A binder at this site has to cover exposed leucines, isoleucines and prolines while accommodating the arginines and other polar groups around them. The target is an actinomycete deazaflavin-dependent oxidoreductase of the nitroreductase family, and the binder is a 77-residue miniprotein. All structures and binding outcomes here are computed predictions, not measurements.

Target sequence: MPEETGAARRRKVRRLQRYLINPPLVLALRLGVLPGHALLETTGRRTGRRRRTIVGVRLEGKVLWLVAEQGSHAGYVRNLMANPEIKVFHERRWYRATAALDPDTDPEALLDAWPDARHARNVRRFGTDLKVIRVEVAEPAT

Starting binder: MSEEDLRYLAEQARVFNARHPDALAESDIQPDGPGQRDEAARIALLVIAAVLGSERVRALAEALTEEDLERLVDYLP

The two are predicted to dock like this:
Amino acid sequence: MPEETGAARRRKVRRLQRYLINPPLVLALRLGVLPGHALLETTGRRTGRRRRTIVGVRLEGKVLWLVAEQGSHAGYVRNLMANPEIKVFHERRWYRATAALDPDTDPEALLDAWPDARHARNVRRFGTDLKVIRVEVAEPAT
Amino acid sequence: MSEEDLRYLAEQARVFNARHPDALAESDIQPDGPGQRDEAARIALLVIAAVLGSERVRALAEALTEEDLERLVDYLP
Repeated sequence: MPEETGAARRRKVRRLQRYLINPPLVLALRLGVLPGHALLETTGRRTGRRRRTIVGVRLEGKVLWLVAEQGSHAGYVRNLMANPEIKVFHERRWYRATAALDPDTDPEALLDAWPDARHARNVRRFGTDLKVIRVEVAEPAT
Repeated sequence: MSEEDLRYLAEQARVFNARHPDALAESDIQPDGPGQRDEAARIALLVIAAVLGSERVRALAEALTEEDLERLVDYLP
């Protein structure tokens, strides 16, 4: 199989996300029929650039739990580590939220109890540096 | 998955996007990682199937593999 350049691979991933994956998920999130997911908006500390990421979540009271597959290698994780004040879209609206890595919660234990077993399996299968993120949801942002 | 199946899925995605331009406009979103991407692709196709009323899309979504997904990108814009 021919080797792809990193840039070519990233372009393929962006096309897949933009034209196949994200539009149905955005619609489903807006309609409130995708409860196991949320959209996070994080901000680059140095650049101010906003980044939106769809993640699988487990809701527990005012806390959304997620397991980042790539740990701090993911841009949205680096963003929230630098600026914990984020926005989260769930339950059909944007909320202000505070996000932090939670090193005291075992990612394997959290995944063992995950409501969607397929999600948990995929995170385990493809994750290279599993990190637990705790998102405390606050007041509506808009 | 056959080339015919892949082209059909890409066509159904194009139909979905044409009918939901606001969702498409908001869809330049970065992924978390490959595991969540693959899970999201299956869910996305199931949403497309439900919205467009296509049993064929639903069945293909349930059979989707990582290799199928990588091949599918060649039929997208």

Each round alters the best design so far, initially the starting binder. Mutated positions are always the binder's, and the residues they contact are the target's.

## Round 1: Ile43 and Leu72

The mutations are Ile43→Met and Leu72→Phe, at residues resting on target Leu25 and Leu20 respectively. The predicted consequence is preserved binding, and neither is kept. Met43 shifts to His37 while Phe72 stays on Leu20, so the changes seem to swap or repeat existing packing.

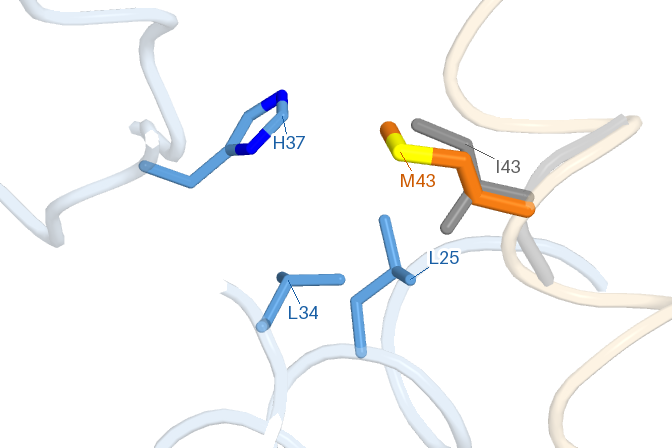
Ile43→Met, with the old side chain gray, the new one orange, and target Leu25, Leu34 and His37 blue. Dashes in these pictures mark polar contacts in a single prediction; a bond that most other predictions lack is treated as absent in the text.

## Round 2: Pro31 and Arg42

Pro31 touches target Gln17, and Arg42 sits against the like-charged Arg118. With Pro31→Tyr and Arg42→Glu in place, the binder is predicted to roughly match the starting design, which stands. Tyr31 hydrogen-bonds to Asn22 and Glu42 forms a salt bridge with Arg118, but packing lost elsewhere may offset this.

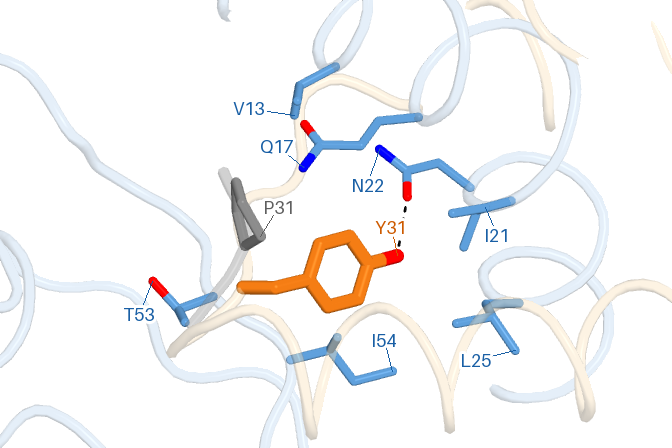
Pro31→Tyr beside target Gln17, Asn22, Leu25 and Ile54.

## Round 3: Ser27 and Glu70

Ser27 lies against target Asn22 and Pro23, and Glu70 pairs with Arg9. Ser27→Ala with Glu70→Ala is expected to leave binding much as it is, and both are dropped. Ala27 keeps the serine's contacts, including a backbone hydrogen bond to Asn22, and the lost salt bridge looks dispensable.

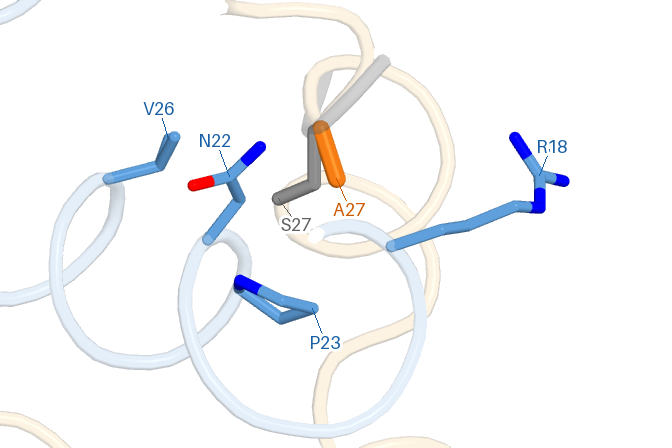
Ser27→Ala near target Asn22 and Pro23.

## Round 4: Asn17 and Arg42

Asn17 hydrogen-bonds to the backbone of target Tyr19, and Arg42 borders Arg118. Applied together, Asn17→Leu and Arg42→Glu are neutral for modelled binding and are not retained. Leu17 trades the hydrogen bond for packing, and Glu42 again pairs with Arg118 without evident benefit.

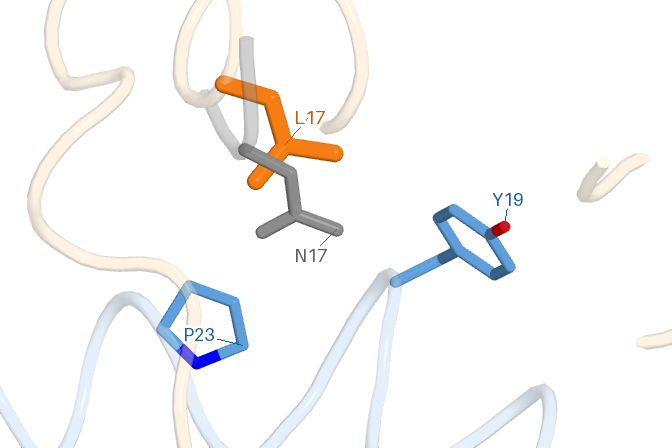
Asn17→Leu against target Tyr19 and Pro23.

## Round 5: Pro31 and Gly35

Consider Pro31→Leu, beside target Gln17, and Gly35→Tyr, where the backbone hydrogen-bonds to Glu69. Predicted affinity is neither raised nor lowered, so the starting design stays. Leu31 additionally reaches Ile54, while Tyr35 holds no lasting contact, and the two effects may cancel.

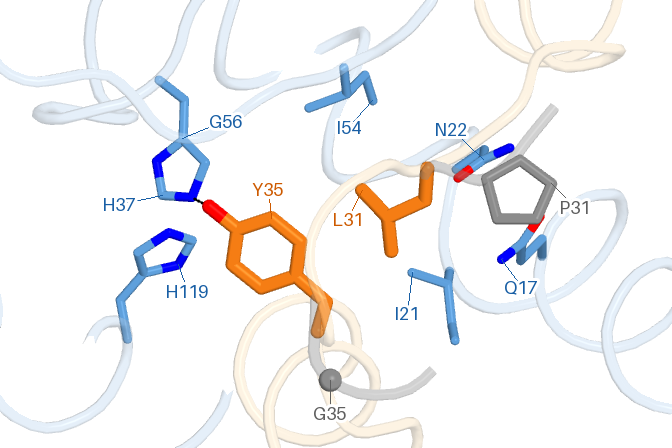
Pro31→Leu and Gly35→Tyr with target Gln17, Ile54 and His119.

## Round 6: Gln36 and Ala44

Gln36 hydrogen-bonds to target Gly56 and Glu69, and Ala44 nestles against Ile21 and Pro24. The computed consequence of Gln36→Lys with Ala44→Thr is weakened binding, and both are discarded. Lys36 gains a salt bridge with Glu69, but the binder's backbone hydrogen bonds to that glutamate disappear. Thr44 hydrogen-bonds to the Ile21 backbone, yet may suit this snug, apolar spot poorly. Either could be responsible.

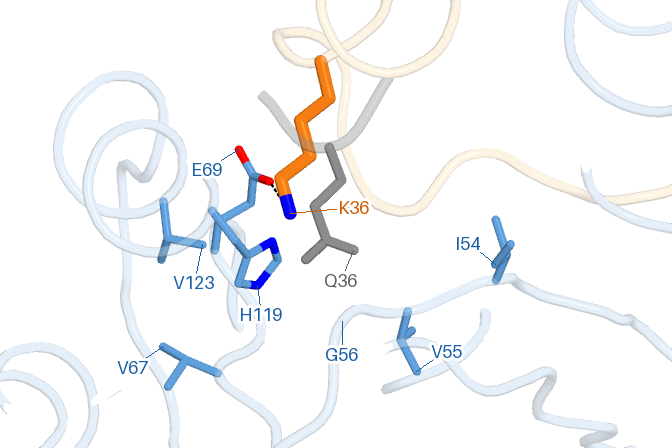
Gln36→Lys among target Gly56, Glu69 and His119.

## Round 7: Ser27 and Leu45

Ser27 contacts target Asn22 and Pro23, while Leu45 only grazes Leu20. Carrying Ser27→Thr and Leu45→Phe, the binder is predicted to do about as well as before, and neither is adopted. Phe45 settles onto Leu20, perhaps compensating for Thr27 losing its hold on the target.

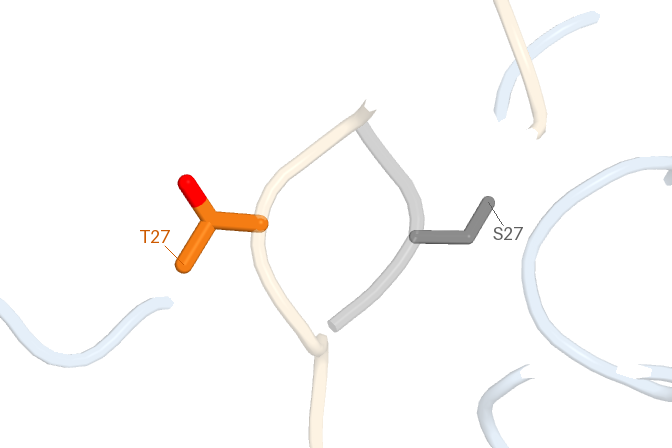
Ser27→Thr, with the old binder superimposed on the new pose.

## Round 8: Gly35 and Ala44

Gly35→Arg alters a backbone partner of target Glu69, and Ala44→Asp replaces the methyl against Ile21 and Pro24. The pair is expected to weaken binding and is rejected. Arg35 reaches Phe126, but the backbone bonds to Glu69 vanish again, and Asp44 puts a charge among hydrophobic side chains. Both polar replacements of Ala44 accompany a decline, suggesting a desolvation cost, though neither is tested alone.

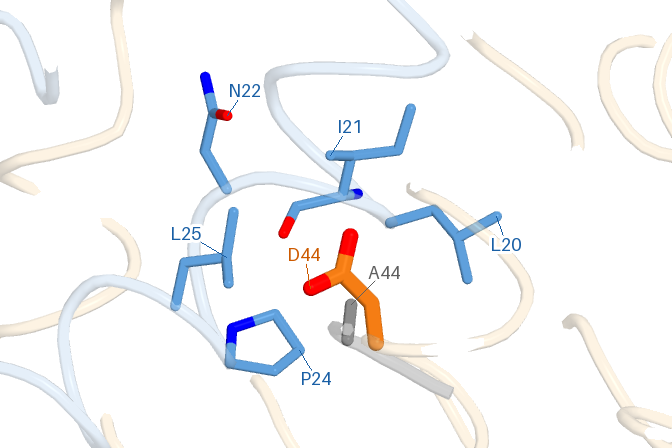
Ala44→Asp facing target Ile21, Pro24 and Leu25.

## Round 9: Asp32 and Val47

Asp32 hydrogen-bonds to target Tyr76 near the like-charged Glu69, and Val47 touches Pro24. Introduced together, Asp32→Pro and Val47→Ile are neutral for predicted binding and are set aside. Pro32 moves to Thr53 and Ile47 adds Leu25. Relief of the repulsion may balance the lost hydrogen bond.

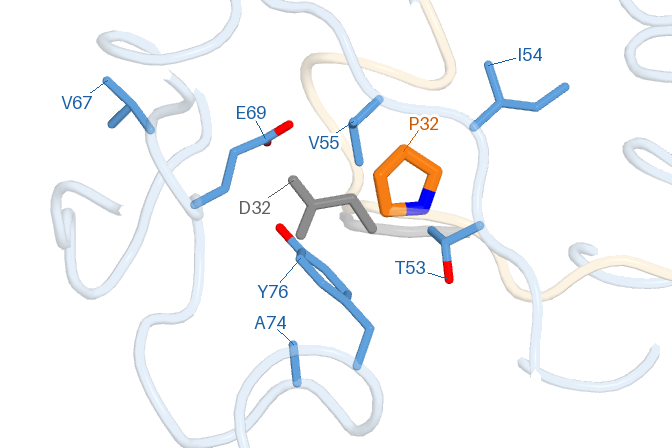
Asp32→Pro near target Thr53, Glu69 and Tyr76.

## Round 10: Pro31 and Ala40

Take Pro31→Ser, next to target Gln17, and Ala40→Leu, where the methyl scarcely reaches Ile21 and Leu25. Predicted affinity is raised, and this becomes the best design so far. Ser31 hydrogen-bonds to Gln17, and Leu40 spans Leu25 and Ile54, plausibly filling a hydrophobic gap between a target helix and strand. Binder Gln30 also gains a backbone bond to Ile54, but that appears in rounds 2 and 7 without net benefit. The credit cannot be divided between the mutations.

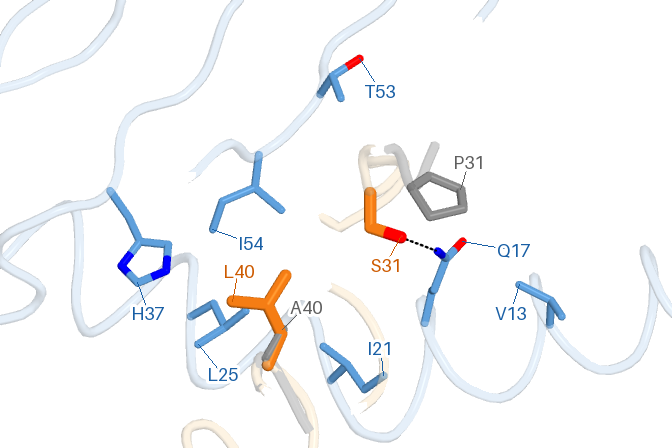
Ala40→Leu and Pro31→Ser with target Gln17, Leu25 and Ile54.

## Round 11: Asp22 and Leu24

Asp22 brushes target Arg30, while Leu24 lies on Arg18 and Tyr19. The modelled result of Asp22→Glu with Leu24→Val is preserved binding, and neither goes forward. Glu22 finds no stable partner and Val24 shifts to Pro23, suggesting that these positions are permissive.

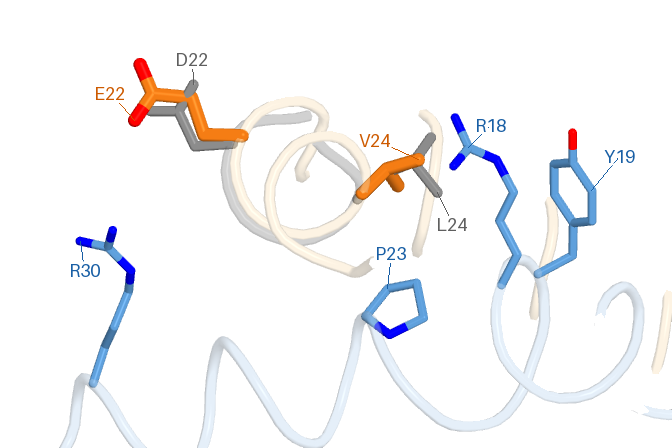
Leu24→Val and Asp22→Glu with target Arg18, Tyr19, Pro23 and Arg30.

## Round 12: Leu24 and Gln36

Leu24 still contacts target Arg18 and Tyr19, and Gln36 touches His119 while its backbone bonds to Glu69. With Leu24→Glu and Gln36→Asn, the binder is predicted to be on a par with the best design so far, which stays. Glu24 meets Pro23, and Asn36 keeps the backbone bond that lysine lost, which may be why it is tolerated.

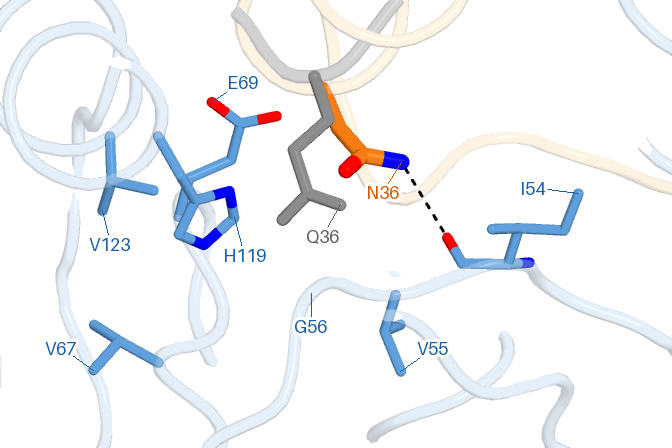
Gln36→Asn near target Glu69 and His119.

## Round 13: Phe16 and Arg37

Phe16 covers target Pro23, Pro24 and Leu27, and Arg37 leans on Val13. Phe16→Pro with Arg37→Leu is expected to weaken binding greatly, and both are discarded. Leu37 finds Gln17 and Ile21, but Pro16 disengages, and binder Asn17 and His20 lose contacts too. Proline removes an aromatic face and probably distorts the first helix, making it the likelier cause, although its effect is not isolated.

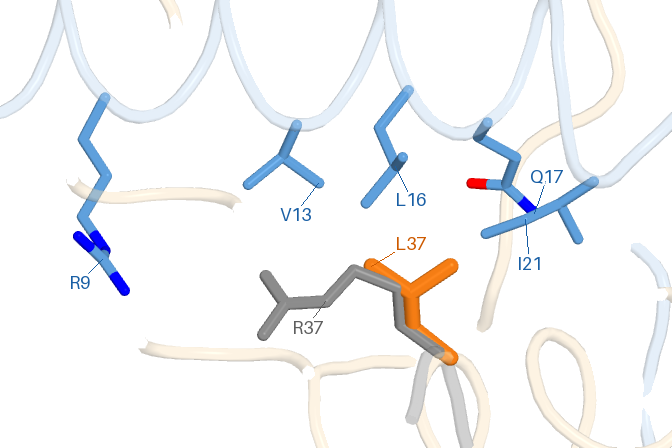
Arg37→Leu beside target Val13, Gln17 and Ile21.

## Round 14: Leu24 and Ile29

Leu24 sits on target Arg18 and Tyr19, and Ile29 tucks among Leu39, Arg52, Thr53 and Ile54. Applied to the best design so far, Leu24→Lys and Ile29→Thr disfavor predicted binding and are dropped. Thr29 bonds to the Arg52 backbone but gives up the packing on these strands. Since position 24 has tolerated two substitutions, that loss is the main suspect, though repulsion between Lys24 and target Arg18 could contribute.

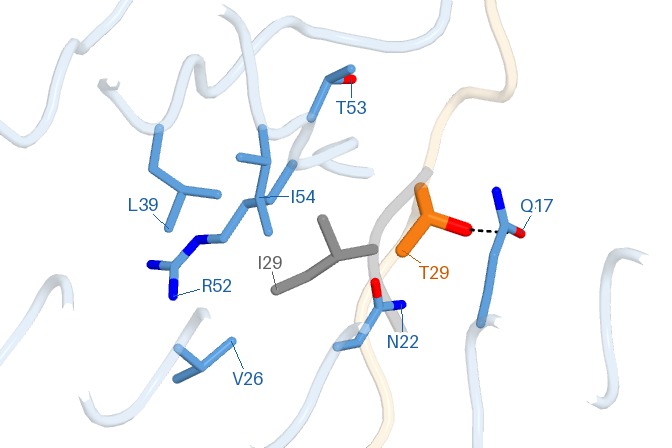
Ile29→Thr among target Asn22, Leu39, Arg52 and Ile54.

## Round 15: Glu39 and Glu66

Consider Glu39→Ser and Glu66→Pro. Glu39 pairs with target Arg118 but lies near the acidic Asp116, while Glu66 only skims Phe126. Computed affinity is raised, and both mutations are carried forward. Ser39 hydrogen-bonds to His119 and Asn122, and binder Asp32 gains hydrogen bonds to Gln70. Pro66 remains peripheral, so a small polar group free of charge repulsion is the readier explanation, but an indirect effect of the proline is possible.

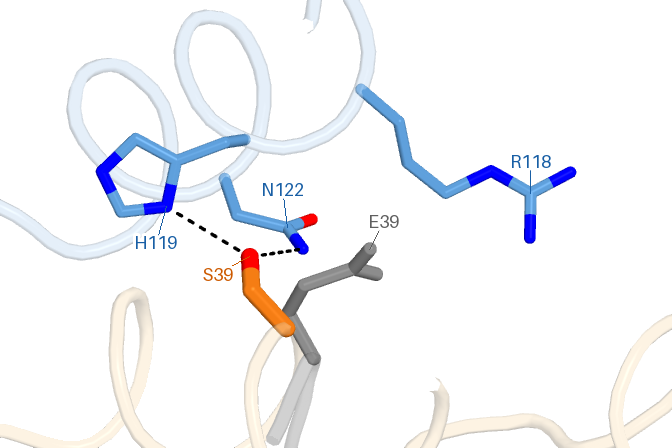
Glu39→Ser with target Arg118, His119 and Asn122.

## Round 16: Leu40 and Glu62

Leu40 contacts target Ile21, Leu25 and Ile54, and Glu62 forms a salt bridge with Arg118. The predicted consequence of Leu40→Phe with Glu62→Lys is essentially unchanged binding, so neither is kept. Phe40 extends to His37, Val55, Gly56 and His119, while Lys62 loses the salt bridge. The ring appears to fit, and any benefit may be masked by losses elsewhere.

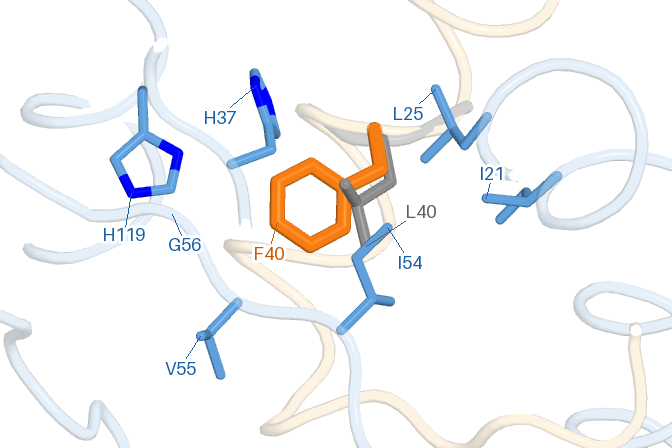
Leu40→Phe among target Leu25, His37, Ile54 and His119.

## The resulting design

The best design overall comes from round 15 and carries Pro31→Ser, Glu39→Ser, Ala40→Leu and Glu66→Pro. It is predicted to bind far better than the start, with a confidently modelled interface.

Final binder: MSEEDLRYLAEQARVFNARHPDALAESDIQSDGPGQRDSLARIALLVIAAVLGSERVRALAEALTPEDLERLVDYLP

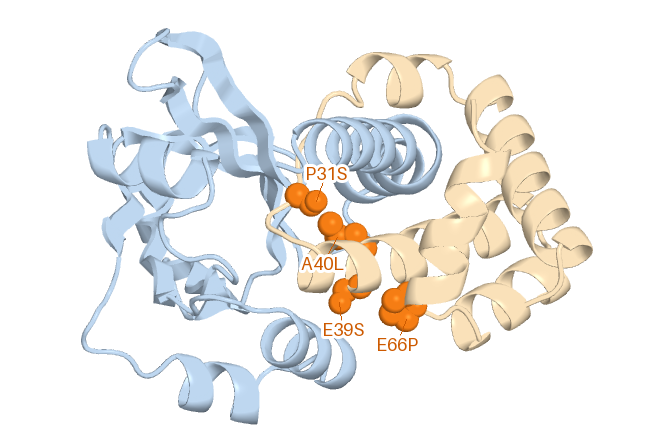
The final complex, with the target pale blue, the binder pale orange and the mutated side chains as orange spheres.

## What this target wants

The predictions favor a hydrophobic core of binder residues: Phe16 over target Pro23, Pro24 and Leu27, Ile29 against the strands, and a large apolar residue at 40 reaching Leu25 and Ile54. Binder position 44 seems best left small and apolar. Around this core they favor small hydrogen-bonding side chains, with Ser31 addressing target Gln17 and Ser39 addressing His119 and Asn122, along with a backbone at 36 that can bond to Glu69.

They argue against proline at binder position 16, a smaller polar residue at 29, polarity at 44, and possibly positive charge at 35 or 36. New salt bridges bring no net predicted gain, nor do phenylalanines at 45 and 72. Because the mutations come in pairs, each of these preferences remains an inference.